# Fitting a minibinder to the ATP-binding domain of DHH1

The surface covered by this 65-residue minibinder is a largely helical patch, bordered by strands and loops, on the ATP-binding domain of the RNA helicase DHH1. No binder described here was made or tested, and all structures and binding effects are computed predictions.

Target sequence: IPMALTGRDILARAKNGTGKTASFIIPTLNRINTSLSHIQALILVPTRELALQTSQVCKTLGAHIPNLQVMITTGGTTLRDDILRLQQPVHILVGTPGRILDLGSKGIASLNKCGVFVMDEADKLLSEDFMPVIEQTLALCPQERQVMLFSATFPWTVKEFKDQHMVQPYEI

Starting binder: HHHHNHHDKEKAEKKLLKQLYKLRKEFFKEEKEHKKQGDKGFEAYFKYFMNSVQSIQDEYEKALQ

A model of the two together, with the target as the first chain:
Amino acid sequence: IPMALTGRDILARAKNGTGKTASFIIPTLNRINTSLSHIQALILVPTRELALQTSQVCKTLGAHIPNLQVMITTGGTTLRDDILRLQQPVHILVGTPGRILDLGSKGIASLNKCGVFVMDEADKLLSEDFMPVIEQTLALCPQERQVMLFSATFPWTVKEFKDQHMVQPYEI
Amino acid sequence: HHHHNHHDKEKAEKKLLKQLYKLRKEFFKEEKEHKKQGDKGFEAYFKYFMNSVQSIQDEYEKALQ
């Protein structure tokens, strides 16, 4: 019961590629319950292109999960299109920081039951410009959430985020 | 040169995804078992899992050389 609420946070050094993307998608998929209609996992990536690739890997590896709903949102779609898409269930939301915060802060995408928070290419995501956006987005998620951070390098911004927002992560 | 690489890339990508699908099924089983045993056993398994992903990626990249 309470033991199964969250896994420990994960801090992983990883270079990106289709196989490395699976390193966070596989754990994420295993936490999804498609009988529930709310967003349960958020995957933050720095670019539209990476969001598209990540979403495709989610759909491919999750093909045997009945009714799995993966949504991509980046600066490349209109807010209206995102609102329309969110009238239907979304289990995994993949996107770029600015658009995700916009949807979340306006209550268009409800993140209050999103228990899995993934950052891919965190060294690029956690620039000084985007750090406040990431922190505000995390604050929209439950306090009891699993944070998974994947990064090729660990600059001071990544180390700061780890120290402030991750709880005794497995360091891989 | 590119025609051969394109067909080889498509075949290698298909194999990569099949291998990752099998790994996902294994991960699901191991995660359930380690919830019963606690977090320490899962850390060791996660490291093994990451190494398995790397091995699959390495095989994919060798197939494109």

The binder's first helix lay against the target's Ile26, Asn30, Thr60 and Leu61, while its second covered Ser23, Pro27 and the strand residues Ile10, Phe150 and Ile172. Each variant added one binder mutation to the best design so far.

## 1. Phe28 to Ala

Phe28, in the binder's first helix, rested on the target's Asn30. The binder with Ala here was predicted to be weaker than the starting design. It could not be placed reliably, but a methyl group probably could not fill the ring's space.

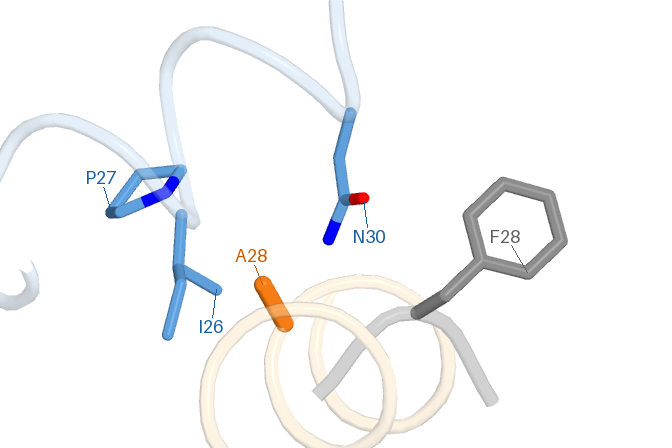
Phe28 to Ala, overlaid on the earlier pose, with the old side chain gray, the new one orange and target Ile26, Pro27 and Asn30 blue. Throughout, dashed lines are the polar contacts of just the one model drawn; the text follows the consensus of the predictions, so the two can differ.

## 2. Phe46 to Lys

Phe46, in the binder's second helix, lay against the target's Ile10, Pro27 and Ile172. Set against the starting design, the Lys variant showed inferior computed binding. No dependable pose emerged; a charged amine probably suited this hydrophobic patch poorly.

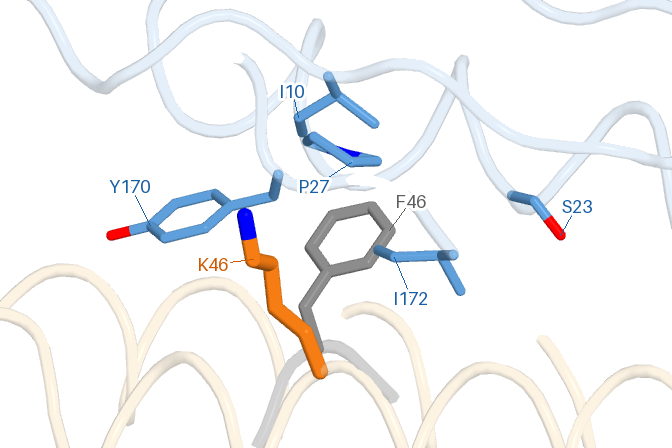
Phe46 to Lys, overlaid on the earlier pose beside target Ile10, Pro27 and Ile172.

## 3. Arg24 to Ile

Arg24, in the first helix, touched the target's Ile26, Leu29 and Ile65. When it became Ile, predicted affinity fell. The new contacts were uncertain, but a shorter, branched side chain may have lacked arginine's reach and flexibility.

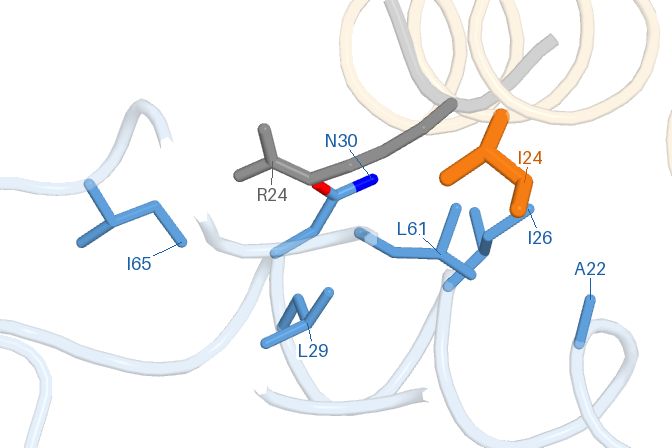
Arg24 to Ile, overlaid on the earlier pose beside target Ile26, Leu29 and Ile65.

## 4. Glu31 to Ser

The binder's Glu31, in the first helix, formed a salt bridge with the target's Arg31. Carrying Ser instead, the binder was predicted to be far stronger, and it became the best design so far.

Ser31 hydrogen-bonded to the target's Asn30. The binder's Phe27, Phe28 and Val53 gained contacts with target Asn30, Leu29 and Ser23, respectively, while its Arg24 left target Leu29 and Ile65 and its Asp39 left target Arg8. The small side chain may have let the helices settle into a fit worth more than the salt bridge.

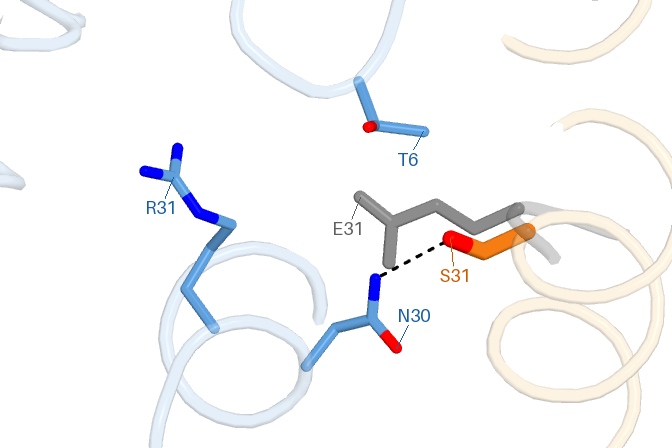
Glu31 to Ser, with target Thr6, Asn30 and Arg31.

## 5. Gln57 to Asn

Gln57, in the second helix, touched the target's Gly17, Gly19 and Lys20 and hydrogen-bonded to the Gly19 backbone. The prediction for Asn read as a gain in affinity, and the mutation was kept.

Asn57 retained the hydrogen bond and the contacts with Gly19 and Lys20, while the binder's Phe42 lost touch with target Leu5. One methylene shorter, Asn may have made the same bond while giving up less freedom of motion.

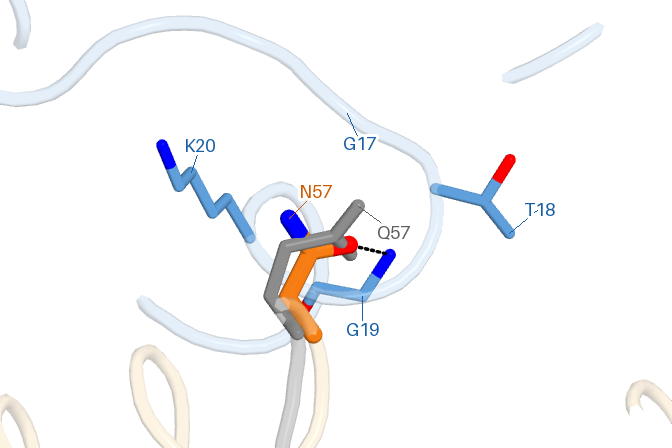
Gln57 to Asn, with target Gly17, Thr18, Gly19 and Lys20.

## 6. Arg24 to Met

The binder's Arg24 now touched the target's Ile26 and His64 and hydrogen-bonded to the backbone of its Leu61. Met seemed neutral for modelled binding and was not kept. It lay against all three residues, suggesting that a long, flexible chain could serve without the charge or the hydrogen bond.

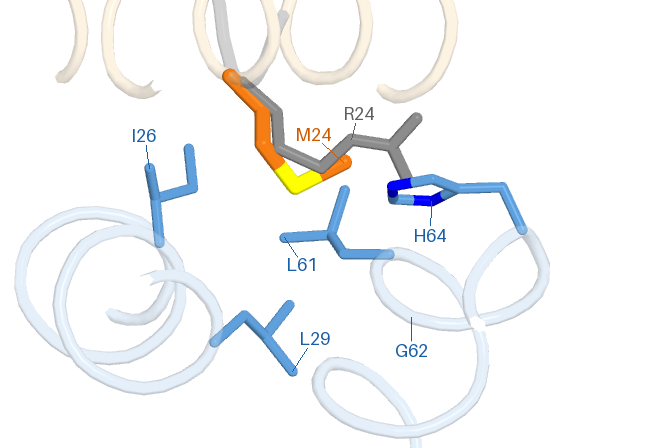
Arg24 to Met, with target Ile26, Leu61 and His64.

## 7. Phe28 to Ala

By this point, the binder's Phe28 covered the target's Leu29 as well as Asn30. The binder with Ala was predicted to be weaker than the best design so far.

Ala28 only grazed Asn30. The binder's Arg24 shifted from target His64 to Ile65, and its Gln54 gained a hydrogen bond to target Lys20, but these apparently did not make up for the missing ring.

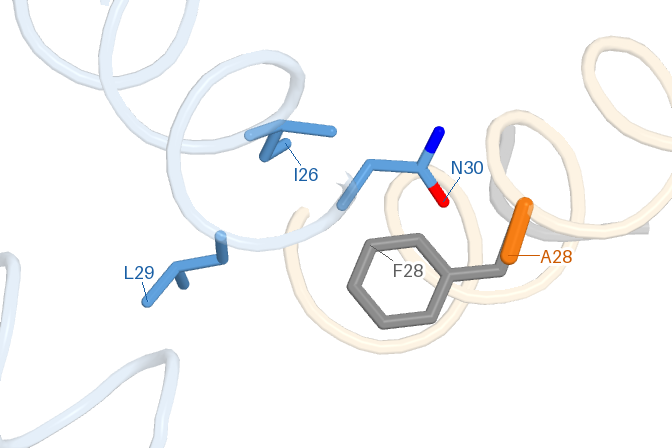
Phe28 to Ala, with target Ile26, Leu29 and Asn30.

## 8. Asn57 to Leu

The binder's Asn57 sat against the target's Gly19 and Lys20, hydrogen-bonded to the glycine's backbone. Compared with the best design so far, the Leu variant had far inferior predicted binding. Its placement was unresolved. Leu is close to Asn in size but nonpolar, so losing the hydrogen bond was a likely cause.

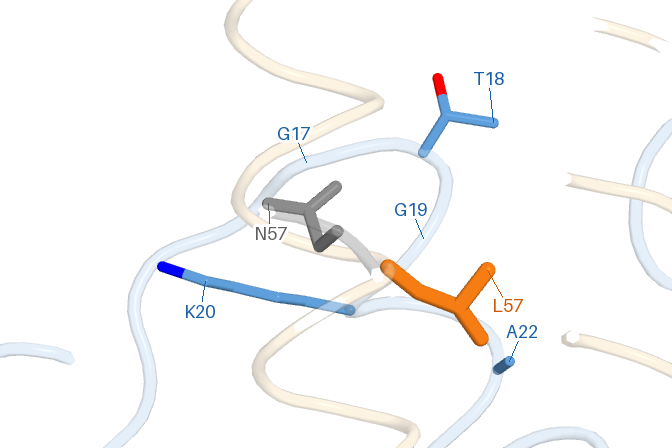
Asn57 to Leu, overlaid on the earlier pose beside target Gly19 and Lys20.

## 9. Tyr21 to Met

Tyr21, in the first helix, leaned on the target's Thr60 and Leu61 and hydrogen-bonded to the Thr60 backbone. With the change to Met, computed affinity held steady, and Tyr stayed. Met21 only brushed those two residues, implying that the ring and its hydrogen bond contributed little overall.

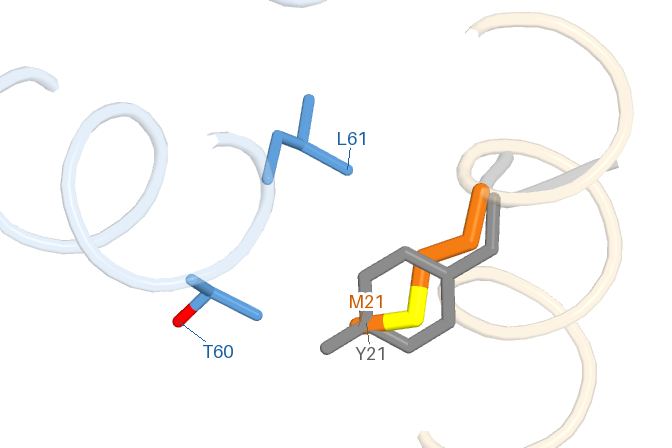
Tyr21 to Met, with target Thr60 and Leu61.

## 10. Phe28 to Val

The binder's Phe28 still covered the target's Leu29 and Asn30. Carrying Val, the binder was expected to be far weaker than the best design so far.

Val28 scarcely reached Asn30. The binder's Tyr21 picked up target His64, which its Arg24 exchanged for Ile65. Besides losing the ring's packing, the variant may have suffered because β-branched residues sit poorly in helices.

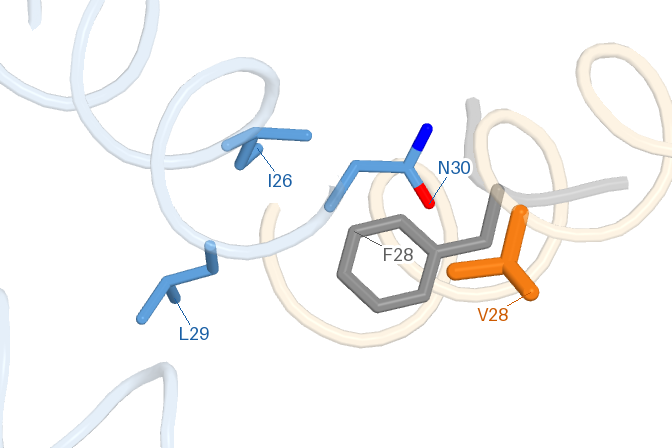
Phe28 to Val, with target Ile26, Leu29 and Asn30.

## 11. Phe27 to Met

Phe27, in the first helix, spanned the target's Ile26, Pro27 and Asn30. For Met, the prediction pointed to a large loss in affinity. Without a trustworthy pose, the cause was uncertain, but a flexible chain may have been a poor substitute for a broad, rigid ring.

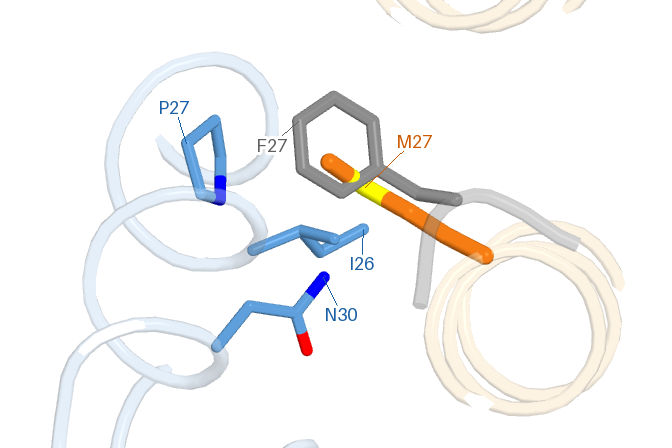
Phe27 to Met, with target Ile26, Pro27 and Asn30.

## 12. Arg24 to Leu

The binder's Arg24 reached the target's Ile26, His64 and Leu61 backbone. Leu seemed to hurt modelled binding badly. No reliable pose was found. Since Met had been tolerated and Ile had not, branching or lost length was a likelier cause than lost charge.

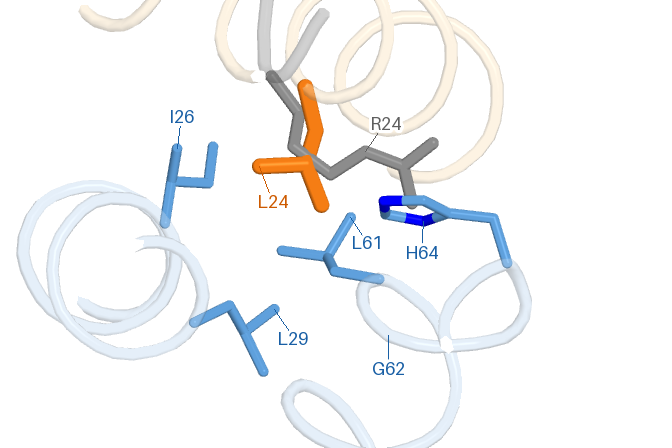
Arg24 to Leu, with target Ile26, Leu61 and His64.

## 13. Asp39 to Gly

Asp39, in the loop between the binder's helices, made only glancing contact with the target's Tyr170. The binder with Gly was predicted to be stronger and became the best design so far.

Gly39 lightly touched target Leu5 and Thr6, and the binder's Lys35 gained a contact with Thr6. Glycine's backbone freedom may have eased the turn and brought the end of the first helix closer.

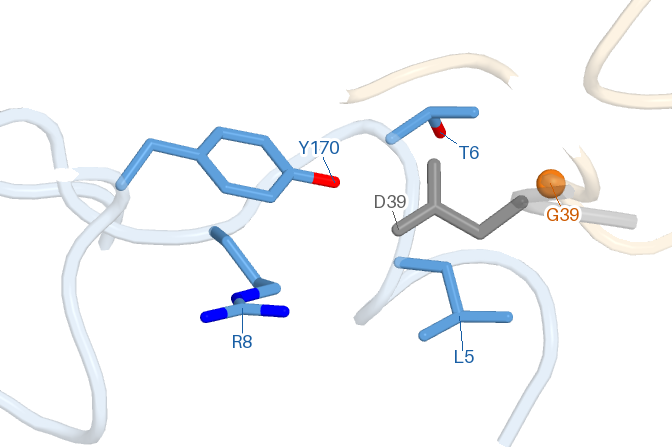
Asp39 to Gly, with target Leu5, Thr6, Arg8 and Tyr170.

## 14. Phe46 to Val

The binder's Phe46 bridged the target's Ile10, Pro27 and Ile172. Set against the best design so far, the Val variant was inferior in computed binding.

Val46 touched target Tyr170 instead. The binder's Glu43 gained a salt bridge with target Arg8, and its Met50 reached Ile10, but Val was probably too small to cover the hydrophobic patch.

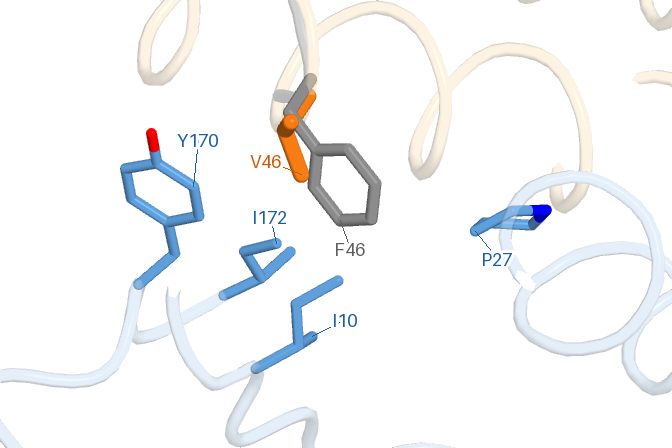
Phe46 to Val, with target Ile10, Pro27, Tyr170 and Ile172.

## 15. Asn57 to Lys

The binder's Asn57 still hydrogen-bonded to the target's Gly19 backbone and touched its Lys20. On mutation to Lys, predicted affinity fell sharply. The variant could not be positioned with confidence. Lys was probably too long to reproduce the amide's bond, and the target's Lys20 may have repelled it.

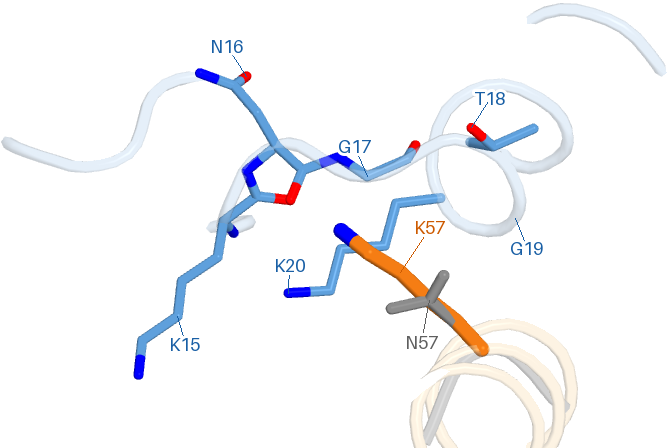
Asn57 to Lys, overlaid on the earlier pose beside target Lys15, Gly19 and Lys20.

## 16. Phe28 to Tyr

The binder's Phe28 now contacted the target's Leu29, Asn30 and His64. Carrying Tyr, the binder was predicted to be far weaker than the best design so far.

Tyr28 merely skimmed Asn30. The binder's Tyr21 gained contact with target His64, and its Phe42 lost target Thr6. The added hydroxyl may have lacked room or a partner, displacing the ring.

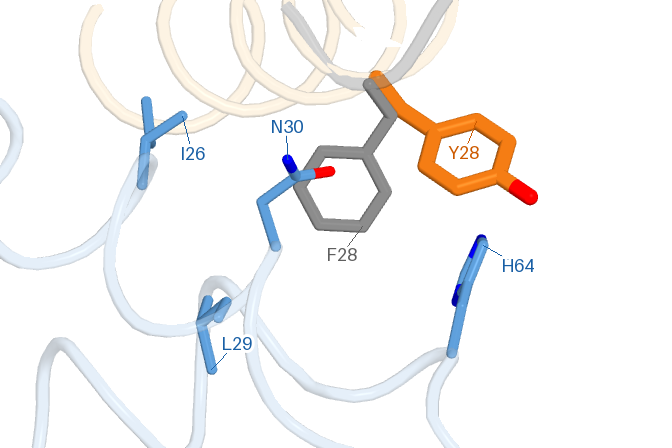
Phe28 to Tyr, with target Leu29, Asn30 and His64.

## 17. Tyr21 to Leu

The binder's Tyr21 rested on the target's Thr60 and Leu61. Leu seemed to make no real difference to predicted binding and was not adopted.

Leu21 kept the Leu61 contact, while the binder's Leu16 gained target Thr18 and its Lys35 lost target Thr6. As with Met, the ring appeared dispensable.

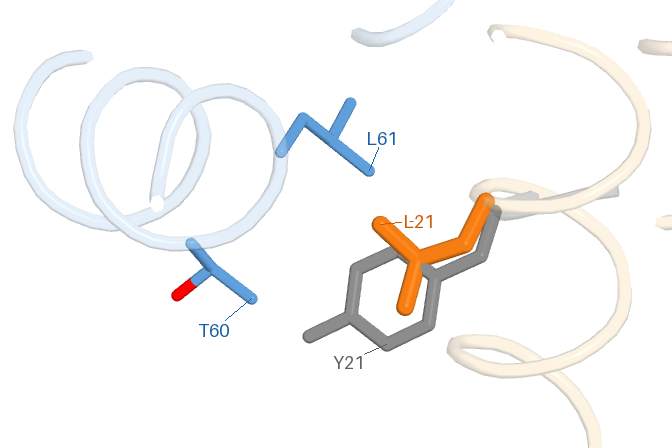
Tyr21 to Leu, with target Thr60 and Leu61.

## The best design and what this target wants

The best design combined Glu31 to Ser, Gln57 to Asn and Asp39 to Gly. It had a confidently modelled interface and was predicted to bind far better than the start.

Final binder: HHHHNHHDKEKAEKKLLKQLYKLRKEFFKESKEHKKQGGKGFEAYFKYFMNSVQSINDEYEKALQ

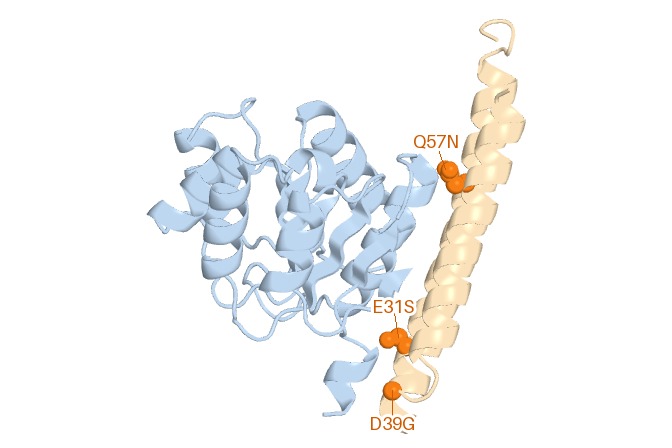
The final complex, with the target pale blue, the binder pale orange and the side chains that differ from the start as orange spheres.

The predictions favor phenylalanine at binder positions 27, 28 and 46, covering the target helix from Ile26 to Asn30 and the neighboring Ile10 and Ile172. Every replacement tried there lowered predicted affinity, even Tyr at 28. The binder's Phe49 and Met50 extended this packing but were never varied.

Around that core, they favor short polar side chains: Ser at 31 for the target's Asn30, and Asn at 57 for its Gly19 backbone. Gly is preferred to Asp at loop position 39. Position 24 appears to need a long, flexible chain such as Arg or Met, whereas 21 accepts Tyr, Met or Leu.

They argue against shrinking the core rings, placing Lys at 46, using Ile or Leu at 24, and trading the amide at 57 for Leu or Lys. Position 31 suggests that even a salt bridge can be worth giving up when a smaller residue allows better packing nearby.